# Side-chain replacements in a minibinder for a DUF2007 protein

The target is a DUF2007 domain-containing protein from a Thermoleophilaceae bacterium.

Target sequence: MALFGRGRPRPPGPGDLHVGDFRFDDWETVADFADLQTAQAFAGQLTHLGIENALVADHELDRFGRGEIFLRVPGESYGDATVALDGLD

Starting binder: QKFELSENQKRKLYYILKQNPQLFFYAMLNKVRKRLGRSRALSDEVYERIEKAFYRFYREIAKEVEDEEDEEIAIEKIQEYYNELLEIVENA

A model of the two together, with the target as the first chain:
């Protein structure tokens, strides 16, 4: 069972949280989360599948990485992202 | 009962468990949190209890499931784990 801490580094980029970033206002939200670790796991899955995505928040997270986080994708990717996350969210 | 996972959800979660156990862990926890209306992150103590429950569950899956004929066993264990998480988070 040692798969929980796989030893692979987290892929760069898609795990970055964009706070107050208006560039993503036009993107579609496919999921929301209460903590960064969970959000990054979901974003990583979309990135693994080749689906462009971003994690966004309106406010800085607390010191424990807690807050309201949205996983967003470009509008044309909404269908693919929804299918990819179906059953997980 | 009213918090049962659908068959489709369980099969998708089982597929994810085989490919990415870390994603399974967080996806399952997120699903429980949303079901119970708990939007806030959980305490370290609660995470510890959940991790212990996950390791017991994951060990049983690894021991019991060797091929696709055992998928129904895995699905039932996924439902049991979900129910355990519901109890842990609800009482947190």
């Amino acid at each position: 069972m040692a798969l929980f801490g796989r030893g692979r580094p987290r892929p760069p980029g898609p795990g970055d949280l964009h706070v107050g970033d208006f560039r993503f206002d036009d993107w579609e939200t496919v999921a929301d989360f209460a903590d960064l670790q969970t959000a990054q796991a979901f974003a990583g899955q979309l990135t693994h599948l080749g689906i462009e995505n971003a994690l966004v928040a309106d406010h800085e997270l607390d010191r424990f990485g807690r807050g309201e986080i949205f996983l967003r994708v470009p509008g044309e990717s909404y269908g693919d992202a929804t299918v990819a996350l179906d059953g997980l969210d | 009962q009213k918090f049962e996972l659908s068959e489709n959800q369980k099969r998708k979660l089982y597929y994810i468990l085989k490919q990415n156990p870390q994603l399974f862990f967080y996806a399952m926890l997120n699903k429980v949190r949303k079901r119970l209306g708990r939007s806030r992150a959980l305490s370290d103590e609660v995470y510890e209890r959940i991790e212990k429950a996950f390791y017991r569950f994951y060990r049983e899956i690894a021991k019991e499931v060797e091929d696709e004929e055992d998928e129904e066993i895995a699905i039932e264990k996924i439902q049991e784990y979900y129910n355990e998480l519901l109890e842990i988070v609800e009482n947190a």

Every structure and binding effect described here is predicted by computation, not measured.

## p.Gln9Phe

Per the model, p.Gln9Phe probably impairs recognition of the target. Gln9, in the binder's first helix, only grazes target Gly87, and with phenylalanine the candidate has no reliable docked position. A bulky ring may suit this loop edge poorly, though so faint a contact explains little.

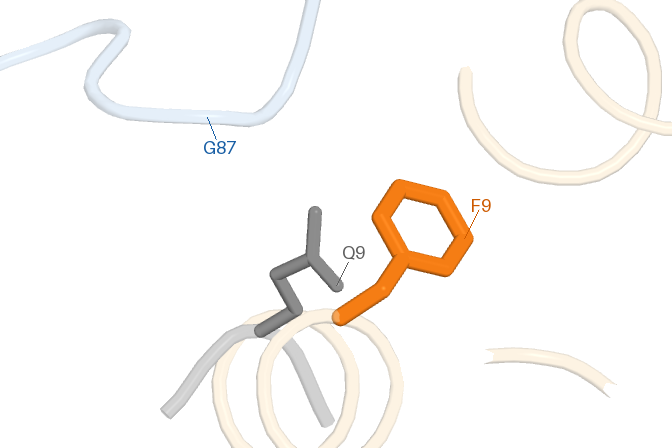
The p.Gln9Phe site beside target Gly87, with the old side chain gray, the new one orange and target residues blue. In every panel, a dashed line is a polar contact in that particular model; the text goes by what most predictions agree on, which may be fewer bonds.

## p.Asn30Arg

The p.Asn30Arg candidate is predicted to associate about as readily as the working design. Asn30, in the binder's second helix, rests against target Phe33 and Thr38. Arginine keeps both contacts, reaches Phe42, hydrogen-bonds to the Asp32 backbone and forms a salt bridge with Asp89. Binder Lys31 also gains contact with target Leu88. The cost of immobilizing a long, charged side chain may offset these additions, and Asn30 stays.

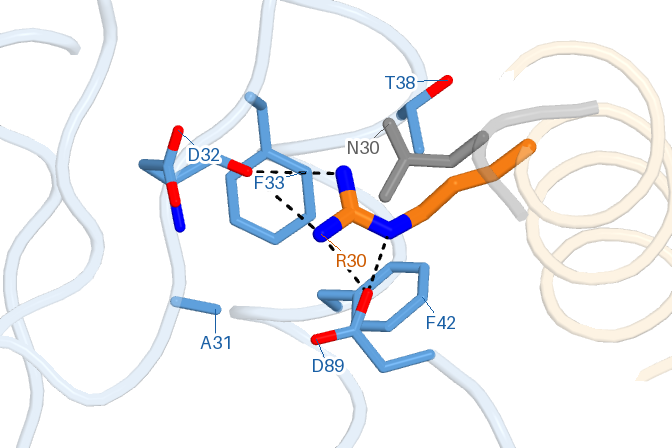
The p.Asn30Arg site with target Asp32, Phe33, Thr38, Phe42 and Asp89.

## p.Lys31Glu

Predicted affinity falls sharply following p.Lys31Glu. Binder Lys31, in the second helix, hydrogen-bonds to the backbone of target Gly87 and Asp89; the glutamate candidate cannot be placed with confidence. Glutamate cannot donate those bonds, and its charge is probably repelled by the target's acidic C-terminus.

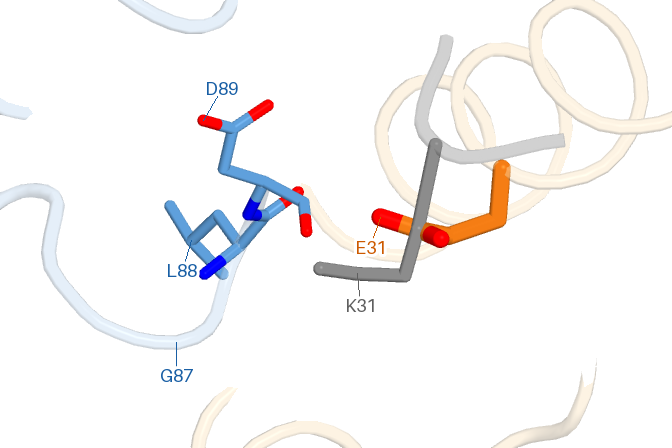
The p.Lys31Glu site with target Gly87, Leu88 and Asp89.

## p.Asn30His

The p.Asn30His candidate roughly keeps its computed affinity. Histidine preserves asparagine's contacts with target Phe33 and Thr38 and extends to Phe42 and Asp89. As with arginine, touching more of the target brings no advantage, so the working design is unchanged.

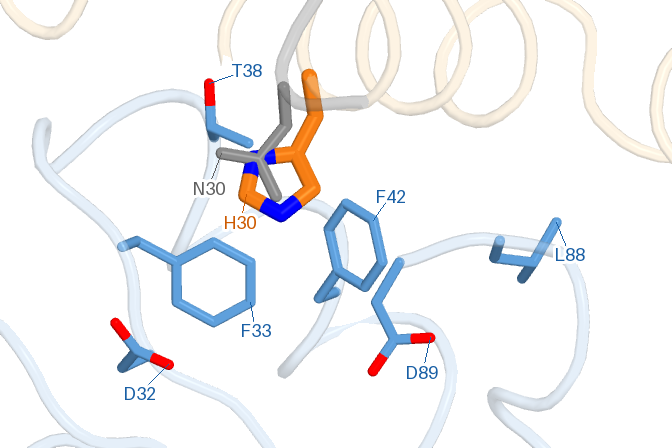
The p.Asn30His site with target Phe33, Thr38, Phe42 and Asp89.

## p.Asn8Asp

Under p.Asn8Asp, the interface is expected to weaken. Asn8, in the binder's first helix, lies just within reach of target Asp86, and the aspartate candidate yields no dependable complex. The shape hardly changes, so repulsion between neighboring carboxylates is a plausible cause.

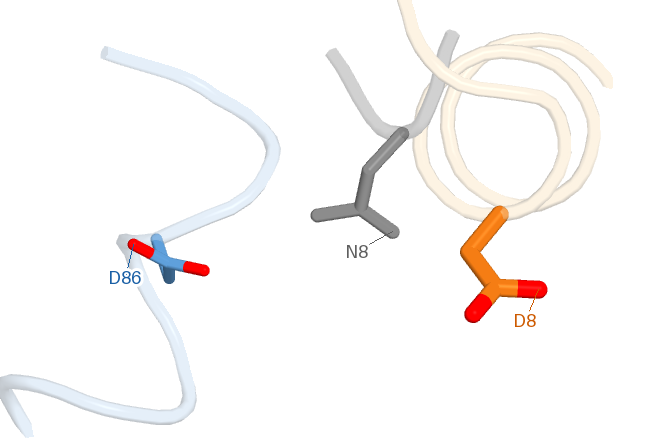
The p.Asn8Asp site beside target Asp86.

## p.Ile16Met

Per the model, p.Ile16Met probably harms recognition. Ile16, in the binder's first helix, leans on target Leu88, whereas methionine leaves the binding arrangement uncertain. Both are hydrophobic, which suggests that isoleucine's compact, branched shape matters here.

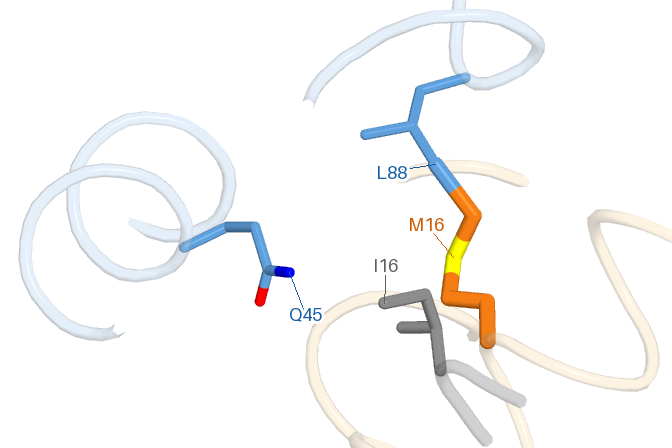
The p.Ile16Met site with target Gln45 and Leu88.

## p.Tyr26Val

The p.Tyr26Val candidate is predicted to associate less readily than the working design. From the binder's second helix, Tyr26 lies across target Gln37, Thr38 and Ala41 and hydrogen-bonds to Gln37. No trustworthy complex emerges with valine, which probably is too short to cover this target helix and cannot supply the side-chain hydrogen bond.

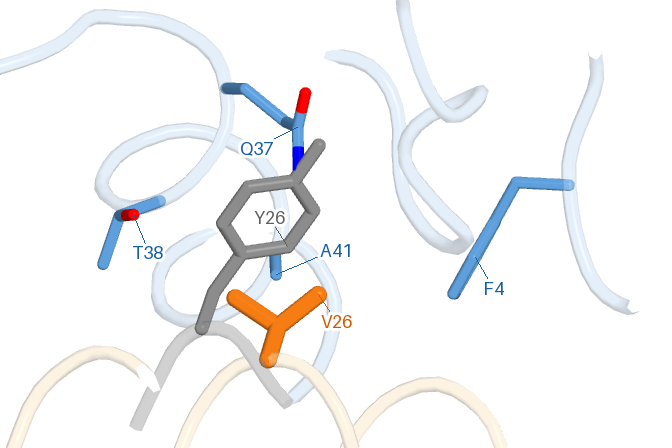
The p.Tyr26Val site with target Gln37, Thr38 and Ala41.

## p.Tyr55Glu

Computed affinity is about the same following p.Tyr55Glu. Tyr55, in the binder's third helix, touches target Met1, while glutamate makes no persistent contact. This interaction with the target's N-terminus appears dispensable, but removing it gains nothing, and Tyr55 stays.

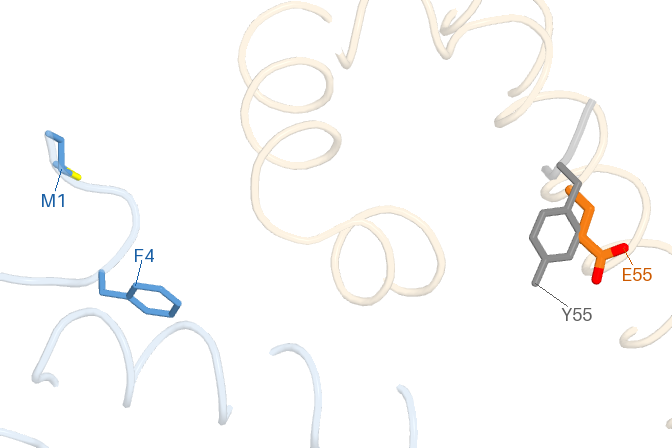
The p.Tyr55Glu site with target Met1 and Phe4.

## p.Ala27Arg

The p.Ala27Arg candidate loses much of its predicted affinity. Ala27, in the binder's second helix, nestles against target Phe42 and Leu88. With arginine, no convincing docking remains, presumably because a long, charged side chain cannot fit this close hydrophobic contact.

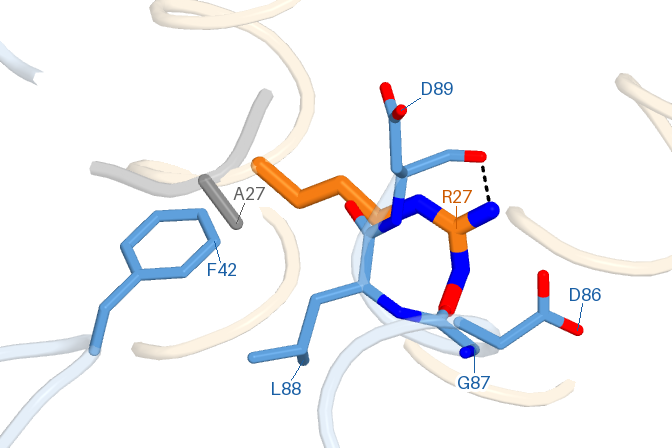
The p.Ala27Arg site with target Phe42 and the segment from Asp86 to Asp89.

## p.Ala41Ser

Under p.Ala41Ser, the modelled interface becomes neither stronger nor weaker. Binder Ala41 sits in the loop between the second and third helices and touches target Arg66. Serine does the same, its hydroxyl adding no hydrogen bond to the target, so alanine is retained.

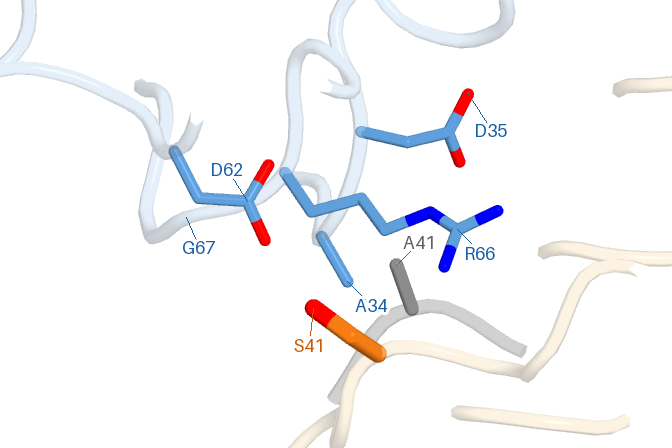
The p.Ala41Ser site with target Ala34, Asp35 and Arg66.

## p.Ala27Asp

Per the model, p.Ala27Asp probably impairs recognition severely. A carboxylate replaces the methyl group facing target Phe42 and Leu88, and the candidate has no reliable placement. Since both charge signs fare badly, the likely problem is burying a larger, charged group of either kind.

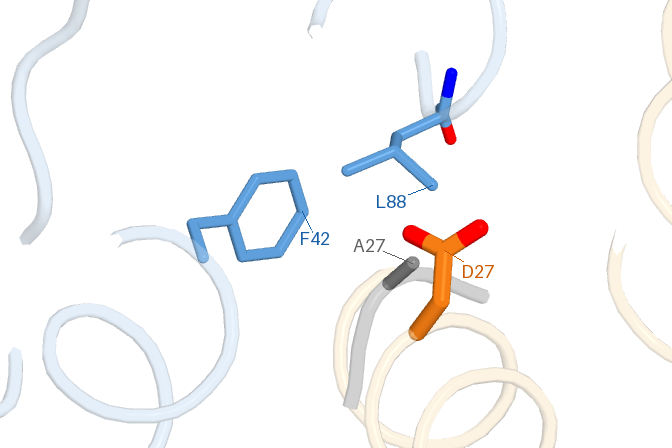
The p.Ala27Asp site with target Phe42 and Leu88.

## p.Tyr26Thr

The p.Tyr26Thr candidate is predicted to associate far less readily than the working design, and its position on the target is unresolved. Threonine has a hydroxyl but, like valine, probably lacks the reach to cover target Gln37, Thr38 and Ala41. Both replacements are also beta-branched, which may disfavor the binder's helix.

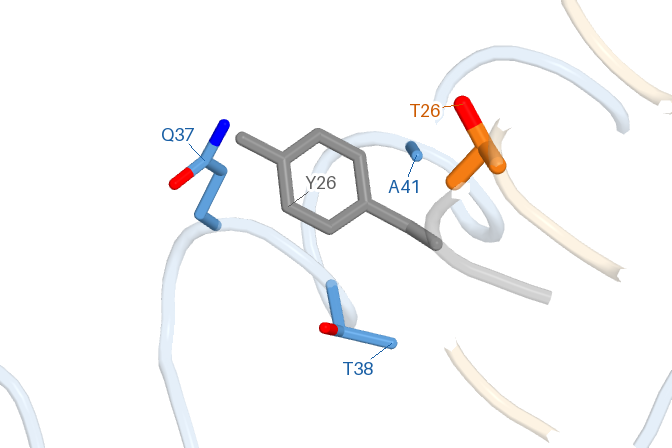
The p.Tyr26Thr site with target Gln37, Thr38 and Ala41.

## p.Ala41Gly

Predicted affinity rises greatly following p.Ala41Gly. The binder loop's contact with target Arg66 dwindles to a light touch, while binder Gln22 now meets target Phe4 and binder Lys31 meets target Leu88. Glycine permits backbone angles that are unfavorable for alanine and serine, so it may let the loop relax and the helices settle differently. This candidate becomes the working design.

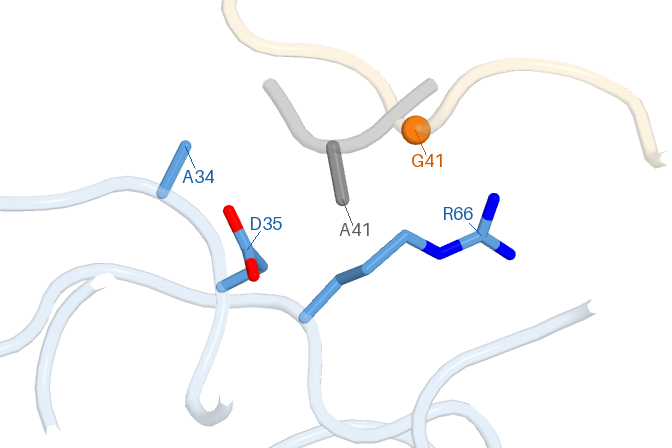
The p.Ala41Gly site with target Ala34, Asp35 and Arg66.

## p.Tyr55Trp

The p.Tyr55Trp candidate essentially keeps its computed affinity. In the working design, binder Tyr55 now lies against target Met1, Ala2 and Leu3 and hydrogen-bonds to the backbone of Met1 and Leu3. Tryptophan still touches Met1 and Leu3 but forms neither bond. Again the target's N-terminus seems to contribute little, and tyrosine is kept.

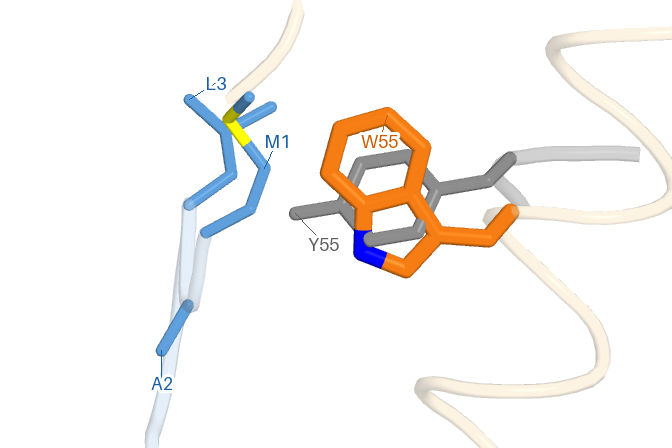
The p.Tyr55Trp site with target Met1, Ala2 and Leu3.

## p.Asp44Asn

Under p.Asp44Asn, the interface is expected to become much stronger. Asp44, early in the binder's third helix, merely brushes target Arg8, whereas asparagine hydrogen-bonds to target Arg66. Binder Lys12 gains contact with target Gly87, although binder Gln22 leaves target Phe4 and binder Arg33 loses a salt bridge to target Asp35.

The new bond may help, as may removing a negative charge from a binder that faces an acidic target, but these effects cannot be separated. The replacement is carried forward, giving the working design p.Ala41Gly + p.Asp44Asn.

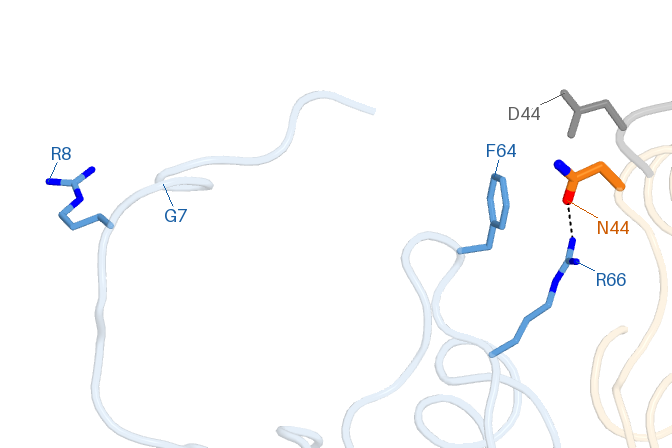
The p.Asp44Asn site with target Arg8, Phe64 and Arg66.

## p.Asn30His in the p.Ala41Gly + p.Asp44Asn background

Per the model, p.Asn30His probably impairs recognition greatly in this background. Binder Asn30 here touches only target Thr38. Histidine adds Phe33, Phe42 and Asp89, but the binder shifts on the target. Binder Gln22 and Phe25 meet target Phe4, and the salt bridge from binder Arg33 to target Asp35 returns. Meanwhile, the first helix loses the hydrogen bond from Asn8 to target Asp86 and the contacts of Gln9 and Lys12 with target Gly87.

The ring apparently fits at the expense of the hold on the target's C-terminal loop. A replacement that is neutral in one background can thus be costly in another, and Asn30 stays.

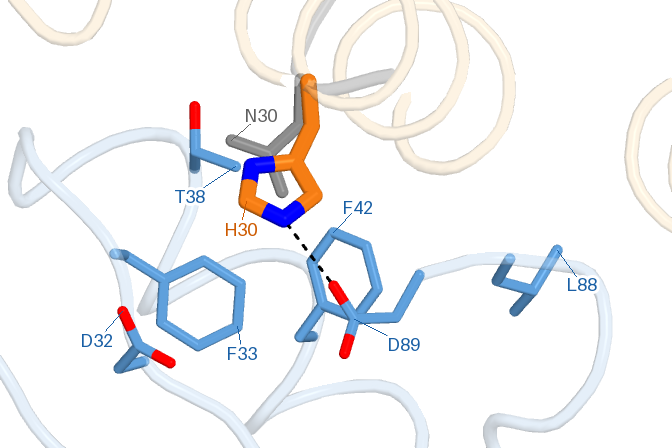
The p.Asn30His site, with the old binder overlaid on the new pose, near target Phe33, Thr38, Phe42 and Asp89.

## The resulting design

The best design overall is p.Ala41Gly + p.Asp44Asn. It has a confidently modelled interface and is predicted to bind far better than the starting binder.

Final sequence: QKFELSENQKRKLYYILKQNPQLFFYAMLNKVRKRLGRSRGLSNEVYERIEKAFYRFYREIAKEVEDEEDEEIAIEKIQEYYNELLEIVENA

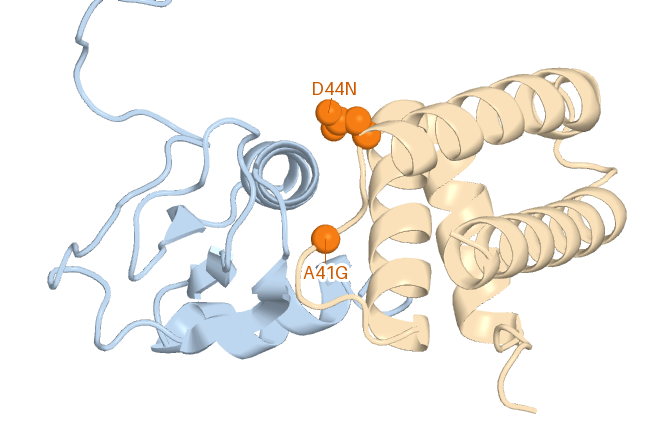
The whole final complex, with the target pale blue, the binder pale orange and the p.Ala41Gly + p.Asp44Asn replacements as orange spheres.

## What the target wants from a binder

The predictions favor close nonpolar packing around target Phe42 and Leu88, supplied by a small Ala27, a branched Ile16 and the untested Leu23. Beside these, binder position 26 appears to need the reach of tyrosine to cover target Gln37, Thr38 and Ala41.

At the target's acidic C-terminus, they favor neutral or positive hydrogen-bond donors: binder Asn8, Lys12 and Lys31, with Gln9 alongside. Binder Lys34 bridges target Asp32 and Asp89, though neither it nor Lys12 is tested by replacement. Near target Arg66, the preferred binder residues are glycine at 41 and asparagine at 44. Binder position 55 tolerates very different side chains.

The predictions disfavor acidic residues at binder positions 8 and 31, either charge at 27, short branched residues at 26, phenylalanine at 9 and methionine at 16. Enlarging position 30 adds contacts without predicted benefit and can displace the binder, so asparagine remains the favored choice there.